Interviewer: The binder, a nanobody, covers a largely helical surface, edged by strands and loops, on an EthD domain-containing protein from Leotiomycetes.

The target is: MSFKVTVMYPNKLDTVFNMEHYLSNHMPLAEKIWGPLGLLNWELVEVVAGVDGKQSTFSVVNILTWNDGASYSAALKADDAARIFEDLPLVCNHEPIFVAGNVVARG

The starting binder is: QVQLVESGGGLVQPGGSLRLSCAASGSLSSLNLVGWYRQAPGEQRESVASMFRNLPPTYADSVKGRFTISRDNAKNTVALQMNSLKPEDTAVYYCHALKFSPWDVDFYWGQGTQVTVSS

Folding the sequences together gives this model.
Amino acid sequence: MSFKVTVMYPNKLDTVFNMEHYLSNHMPLAEKIWGPLGLLNWELVEVVAGVDGKQSTFSVVNILTWNDGASYSAALKADDAARIFEDLPLVCNHEPIFVAGNVVARG
Amino acid sequence: QVQLVESGGGLVQPGGSLRLSCAASGSLSSLNLVGWYRQAPGEQRESVASMFRNLPPTYADSVKGRFTISRDNAKNTVALQMNSLKPEDTAVYYCHALKFSPWDVDFYWGQGTQVTVSS
């Protein structure tokens, strides 16, 4: 089964997330560099509410599907990954949180 | 865990020079990416210069030939030498670093130092 990395951007009062830059520059750069290294696809979610209908802790969530965990770990350390991480502060004024794991079941 | 503190900002005339310094509280050699970013009022943050592991430094096109990034692992500092300064270089300059672990990335930012290029 595949490996998932969920990237979550904070939903703070002063959060500025540049969706145009993300879609037009950041994600194409990530696909170019990480696609050959095992990034299979990604799904971007603009969060509308938390589970209880209250304000969510996160504003934007990107669900990345990787071939396996070893591919993801190696991709983080690839020389060209520097370009993606250098661009990340231009996406959002707050750092994202990464959560990585295996798919253990599907419904 | 790692703290970054910038110094060296100030007011300078066009054509002048400044040297920014970033002191790290932890070992600088354990960081995978170190660099400088800047943000002018009302503008988006932009990358200025960075060093990734053992690779040659990378510079924004607008600063190539004028700015030089360097690191001193013995003094645990990263410096940005800024020459031939222009009014367009006016911004708050931030020191930034990344540390990789197998599944995570740790991000570190300084609080910033103001650089003003004006007559």
């Amino acid at each position: 089964m595949s490996f998932k990395v969920t990237v979550m951007y904070p939903n703070k009062l002063d959060t500025v997330f540049n969706m145009e830059h993300y879609l037009s520059n950041h994600m194409p750069l990530a696909e170019k560099i990480w696609g050959p290294l095992g990034l299979l696809n990604w799904e971007l979610v603009e969060v509308v509410a938390g589970v209880d209908g209250k304000q969510s802790t996160f504003s934007v969530v990107n669900i990345l599907t990787w071939n396996d965990g070893a591919s993801y770990s190696a991709a983080l350390k690839a020389d060209d990954a520097a370009r993606i991480f250098e661009d990340l502060p231009l996406v959002c004024n707050h750092e994202p949180i990464f959560v990585a794991g295996n798919v253990v079941a599907r419904g | 865990q790692v703290q970054l503190v910038e110094s060296g900002g100030g007011l300078v005339q066009p054509g002048g020079s400044l040297r920014l310094s970033c002191a790290a509280s932890g070992s600088l050699s354990s960081l995978n990416l170190v660099g400088w970013y800047r943000q002018a009022p009302g503008e988006q943050r932009e990358s200025v210069a960075s060093m990734f592991r053992n690779l040659p430094p990378t510079y924004a096109d607008s600063v190539k030939g004028r700015f030089t990034i360097s690191r001193d692992n013995a003094k645990n500092t990263v410096a940005l030498q800024m020459n031939s300064l222009k009014p367009e270089d006016t911004a708050v300059y931030y020191c930034h670093a990344l540390k990789f672990s197998p599944w995570d990335v740790d991000f570190y930012w300084g609080q910033g130092t103001q650089v003003t290029v004006s007559s």

How do they meet?

Designer: The structures and effects here are computed predictions, with no binding measurements behind them. Numbering runs sequentially along each chain, without an antibody scheme. The binder's CDR2 faces the target's charged D79, R83 and E86. CDR3 covers hydrophobic target residues, including L76, F85 and F98, while the framework rests on target P89.

Interviewer: Call the best design so far the parent. Which way does R53G with L55A shift affinity?

Designer: Sharply downward, by prediction. In the parent, R53 forms a salt bridge with target D79 and a hydrogen bond to the target's K77 backbone, while L55 lies against D79. The variant has no reliable placement, plausibly because glycine and alanine are too short to supply those contacts.

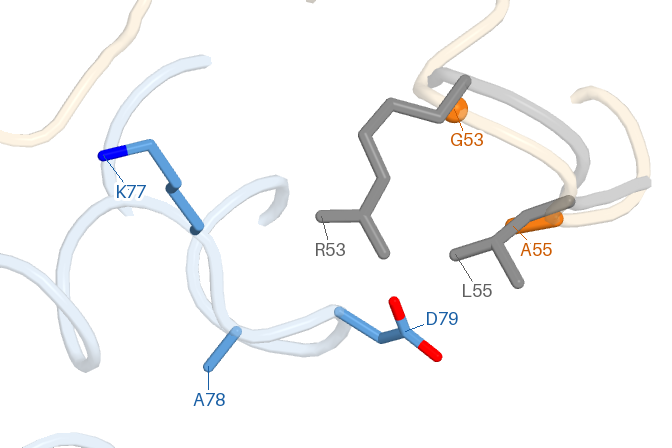
R53G and L55A near target K77, A78 and D79, with old side chains gray, new ones orange and target residues blue. Here and below, any dashes link polar atoms that lie close in one sampled model; the description keeps to bonds found in a majority of the models.

Interviewer: How do you assess the substitution S101Y?

Designer: Predicted affinity falls steeply. This CDR3 serine only grazes target L76, yet tyrosine leaves the binding mode uncertain. The contacts don't explain why, though the loop may lack room for a ring.

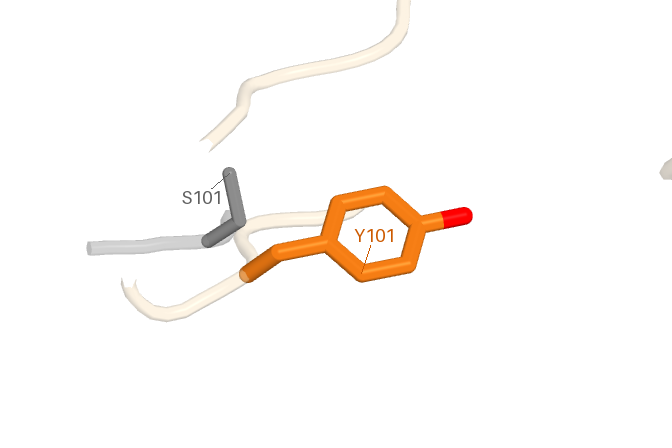
The binder's S101Y substitution in close-up.

Interviewer: Would swapping the parent for the F107Y variant improve our hit?

Designer: No, it's a large predicted setback. F107 in CDR3 nestles among target L88, E95, P96 and F98, and the variant has no dependable fit. Tyrosine's hydroxyl may be costly to bury there.

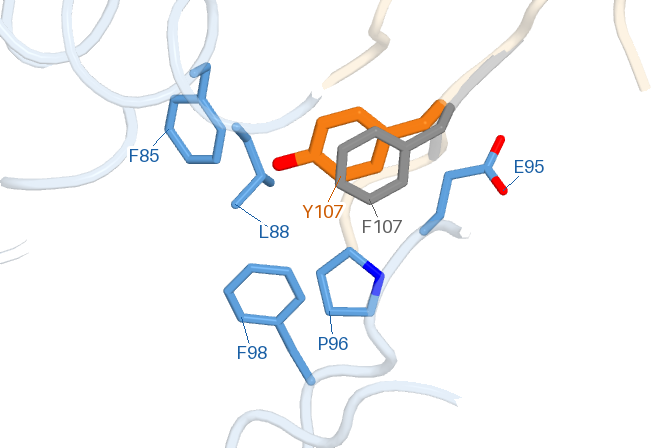
F107Y beside target F85, L88, E95, P96 and F98.

Interviewer: What's D104A with F107Y likely to do to binding?

Designer: The prediction is weaker binding, though less drastically than with F107Y alone. Binder D104 only brushes target F98, and the variant's position remains unsettled. Alanine may soften the penalty, but no contact shows how.

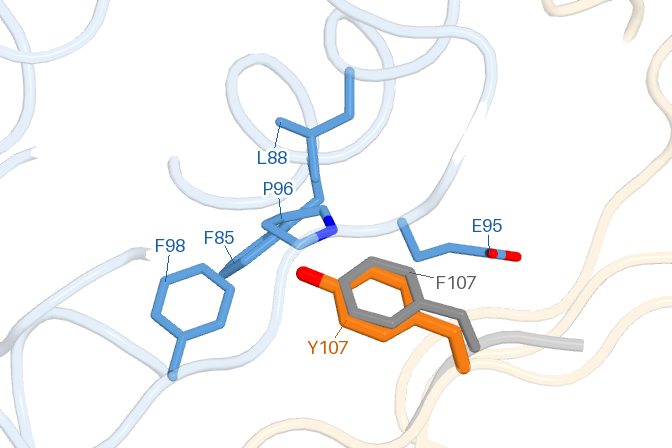
F107Y with target F85, L88, E95, P96 and F98.

Interviewer: Does R53N weaken the interaction?

Designer: Yes, greatly, in the prediction, and no convincing complex emerges. Asparagine can form hydrogen bonds but is shorter and neutral, which suggests that arginine's reach and charge matter at target K77 and D79.

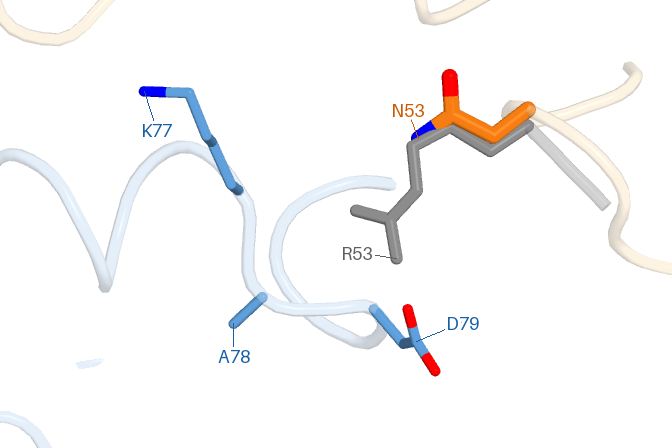
R53N near target K77, A78 and D79.

Interviewer: In which direction does L55D move affinity?

Designer: It's expected to drop a long way. The parent's leucine leans on target D79, while the variant cannot be placed with confidence. Repulsion between neighboring carboxylates is a reasonable explanation.

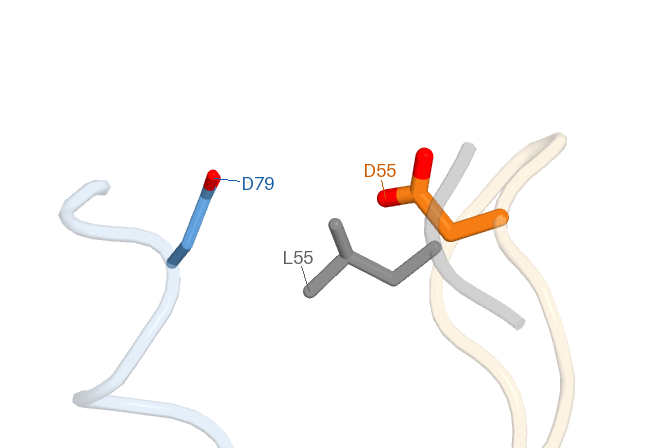
L55D beside target D79.

Interviewer: Evaluate L55V together with V105I.

Designer: Computed affinity decreases greatly. In the parent, L55 meets target D79, and V105 in CDR3 meets target L76 and F85. Both replacements stay hydrophobic, one shorter and one longer, but without a trustworthy complex this pair alone can't assign blame.

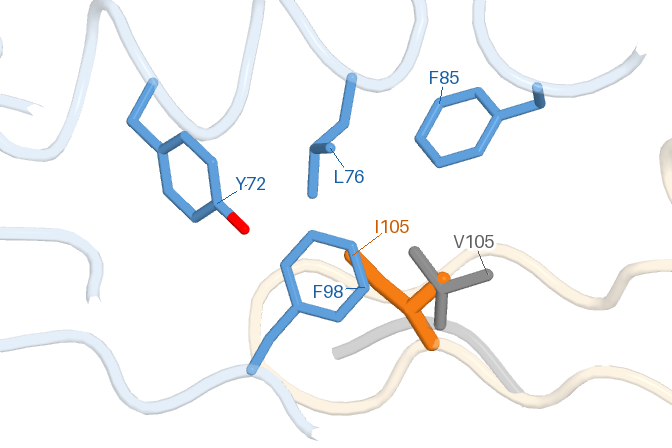
V105I among target Y72, L76, F85 and F98.

Interviewer: Would L55Q with F107E improve on the parent?

Designer: No, a major setback is predicted, with no settled binding mode. Glutamine makes the side chain beside target D79 polar, and glutamate replaces a ring with negative charge near target E95. Either could hurt.

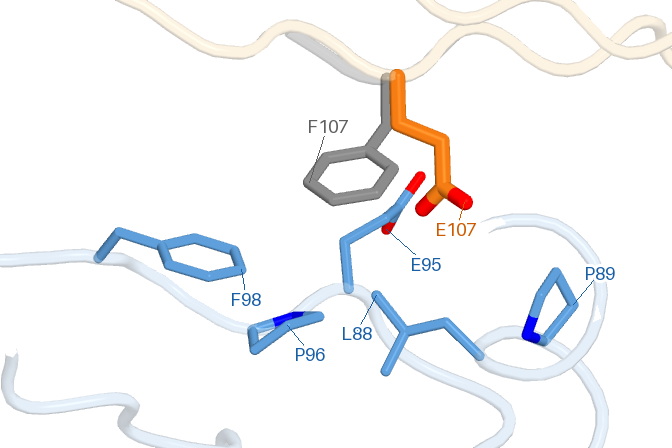
F107E beside target L88, P89, E95, P96 and F98.

Interviewer: What should L33S with F52W do to binding?

Designer: Diminish it, according to the prediction. L33 in CDR1 touches target E86, and F52 in CDR2 covers target D79 and A82. The new contacts are uncertain, but serine might leave a gap, or tryptophan might crowd the helix.

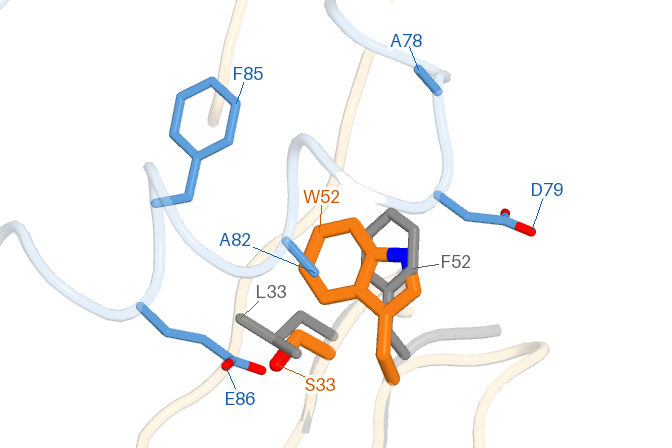
L33S and F52W near target A78, D79, A82, F85 and E86.

Interviewer: Does F52Y with F107S weaken the interaction?

Designer: Yes, the modelled interaction is far weaker, and its geometry is unresolved. Serine gives up the ring that meets target L88 and F98, while tyrosine adds a hydroxyl near target D79 and A82. Their effects can't be separated.

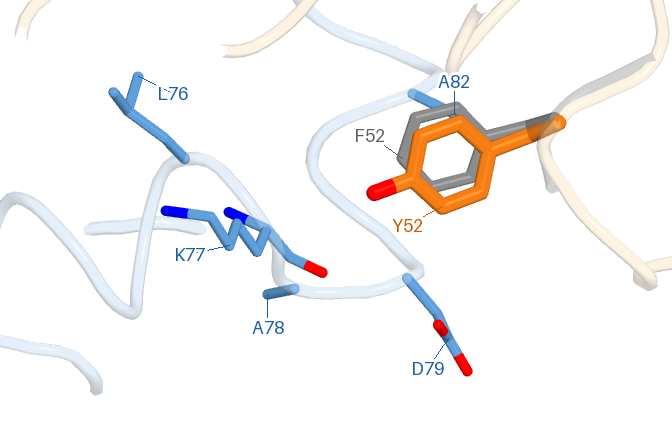
F52Y near target L76, K77, A78, D79 and A82.

Interviewer: Predict the direction for V105I alone.

Designer: Upward; affinity is expected to rise, and this variant becomes the parent. Isoleucine keeps target F85 and trades L76 for F98, so its extra carbon may better span the two rings. Binder R45 gains a hydrogen bond to the target's P89 backbone, and binder F52 and H96 now meet target F85 and P89, respectively. In exchange, binder P102 loses its backbone hydrogen bond to target S73, and binder W103 leaves target F3 and G69. This points to L55V as the likely liability in the earlier pair.

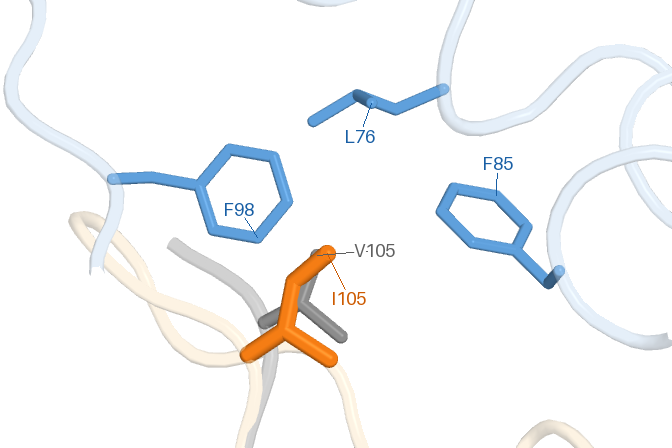
V105I with target L76, F85 and F98.

Interviewer: What is the effect of L98Y with I105L?

Designer: Predicted affinity decreases sharply. Binder position 98 still touches target F85, but leucine at 105 retains only target F98, and binder R45 loses its hydrogen bond. Altered branching or the bulkier tyrosine may spoil the fit around F85.

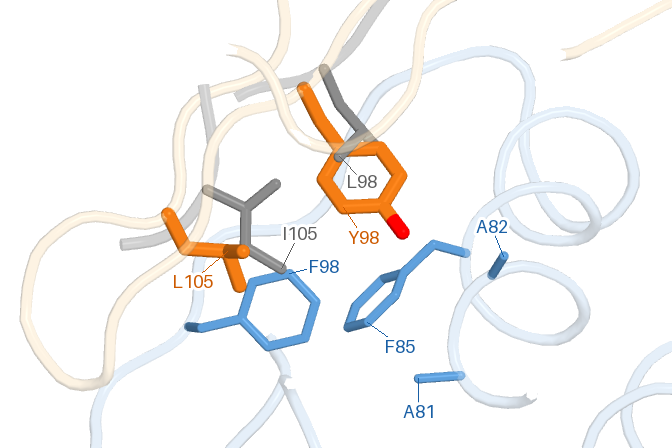
L98Y and I105L near target A81, A82, F85 and F98.

Interviewer: Would trading the parent for the variant with L55F and F100M help?

Designer: No, that's a predicted setback. Phenylalanine at 55 still meets target D79, while methionine at 100 keeps target F85 but lets go of L76. Binder F107 gains a backbone hydrogen bond to target E95, but binder R45 and W109 lose their hydrogen bonds, and binder S50 its packing against target E86. The losses may outweigh the gain, though neither substitution is isolated.

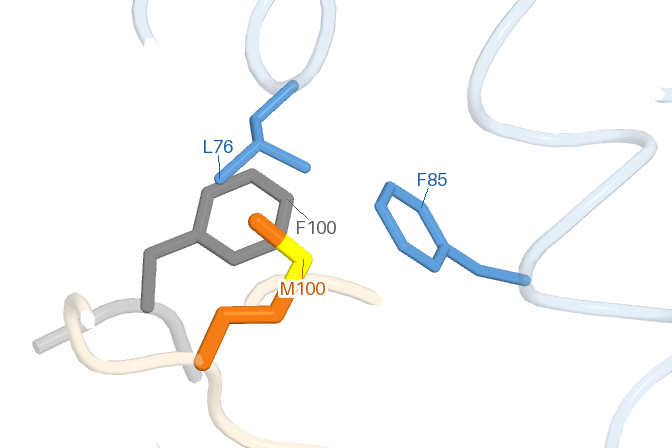
F100M beside target L76 and F85.

Interviewer: What's F52V with F107L likely to do?

Designer: It's predicted to diminish binding severely. The parent's F52 covers target A82 and F85, and its F107 fills the patch around target L88 and F98. The variant finds no clear placement, perhaps because smaller aliphatic side chains can't cover one or both surfaces.

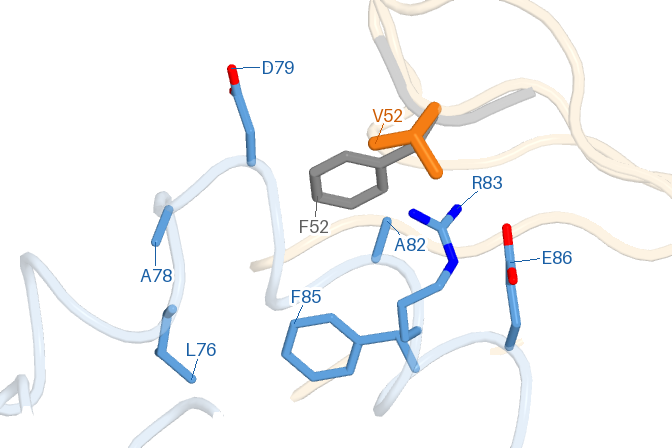
F52V near target L76, D79, A82, R83, F85 and E86.

Interviewer: Does F100L with W103Y weaken the interaction?

Designer: No, the predicted interaction tightens, and both substitutions carry forward. Leucine at 100 keeps target F85 while giving up L76. Where binder W103 only skims target F98, tyrosine settles against target F3, G69, Y72 and S73, and binder P102 regains its bond to S73. The smaller ring may seat the loop tip better, though leucine could contribute too.

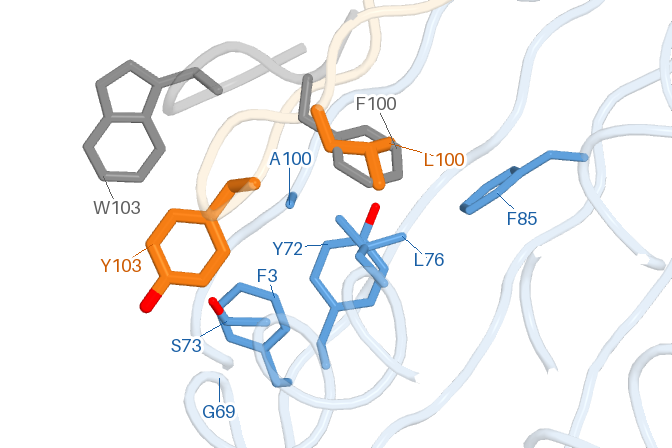
F100L and W103Y among target F3, G69, Y72, S73, L76 and F85.

Interviewer: Which way does F52M shift affinity?

Designer: Steeply downward, as computed. Methionine keeps target D79 and A82 and adds D80 and R83, but loses F85. Binder L33 also moves from target F85 to A82, and binder R45 loses its hydrogen bond. New contacts, including a hydrogen bond from binder S47 to target E86, apparently don't replace aromatic packing against F85.

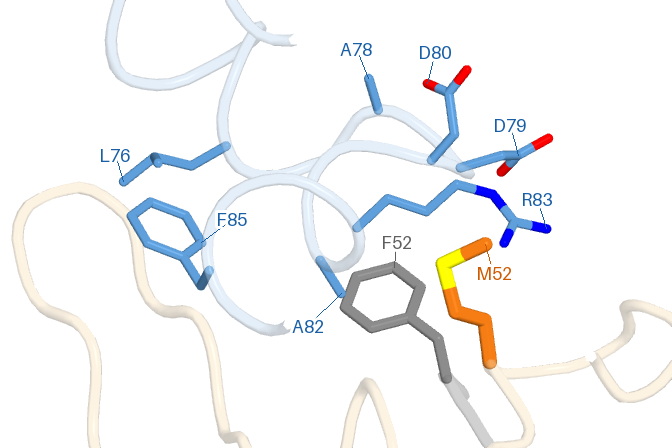
F52M near target D79, D80, A82, R83 and F85.

Interviewer: Evaluate L100I with S101E.

Designer: Predicted affinity increases, and this variant becomes the parent. Isoleucine reaches target L76 as well as F85, while glutamate, like serine, hardly meets L76. Binder Y103 gains a backbone hydrogen bond to target Y72. Better packing at 100 is plausible, but the credit belongs to the pair.

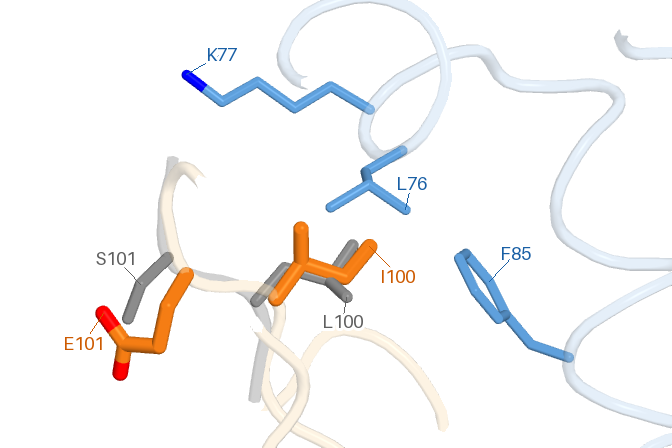
L100I and S101E near target L76, K77 and F85.

Interviewer: Which design comes out best overall?

Designer: The one carrying F100I, S101E, W103Y and V105I relative to the start. It has a confidently modelled interface and far better predicted binding than the starting binder.

Its sequence is: QVQLVESGGGLVQPGGSLRLSCAASGSLSSLNLVGWYRQAPGEQRESVASMFRNLPPTYADSVKGRFTISRDNAKNTVALQMNSLKPEDTAVYYCHALKIEPYDIDFYWGQGTQVTVSS

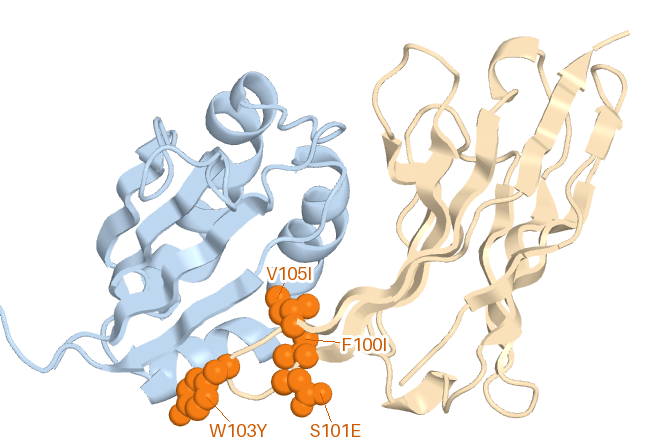
The final complex, with the target pale blue, the binder pale orange and side chains that differ from the start as orange spheres.

Interviewer: What does this target want from a binder?

Designer: The predictions favor closely fitted hydrophobic side chains around target F85: an aromatic F52, leucines at 33 and 98, and isoleucines at 100 and 105. They favor tyrosine at binder 103 against target Y72 and S73, at least alongside a smaller residue at 100, and phenylalanine at binder 107 between target L88 and F98.

At target D79, they favor the binder's long, positive R53 with L55 beside it. Binder S50 and T58 supply hydrogen bonds to target E86, and framework Y37, R45 and W109 surround target P89, though no variant tests those positions.

They argue against shortening binder R53, placing an acid at 55, making 52 methionine, or putting tyrosine at 101 or 107. Even among similar side chains, exact shape appears to matter on this surface.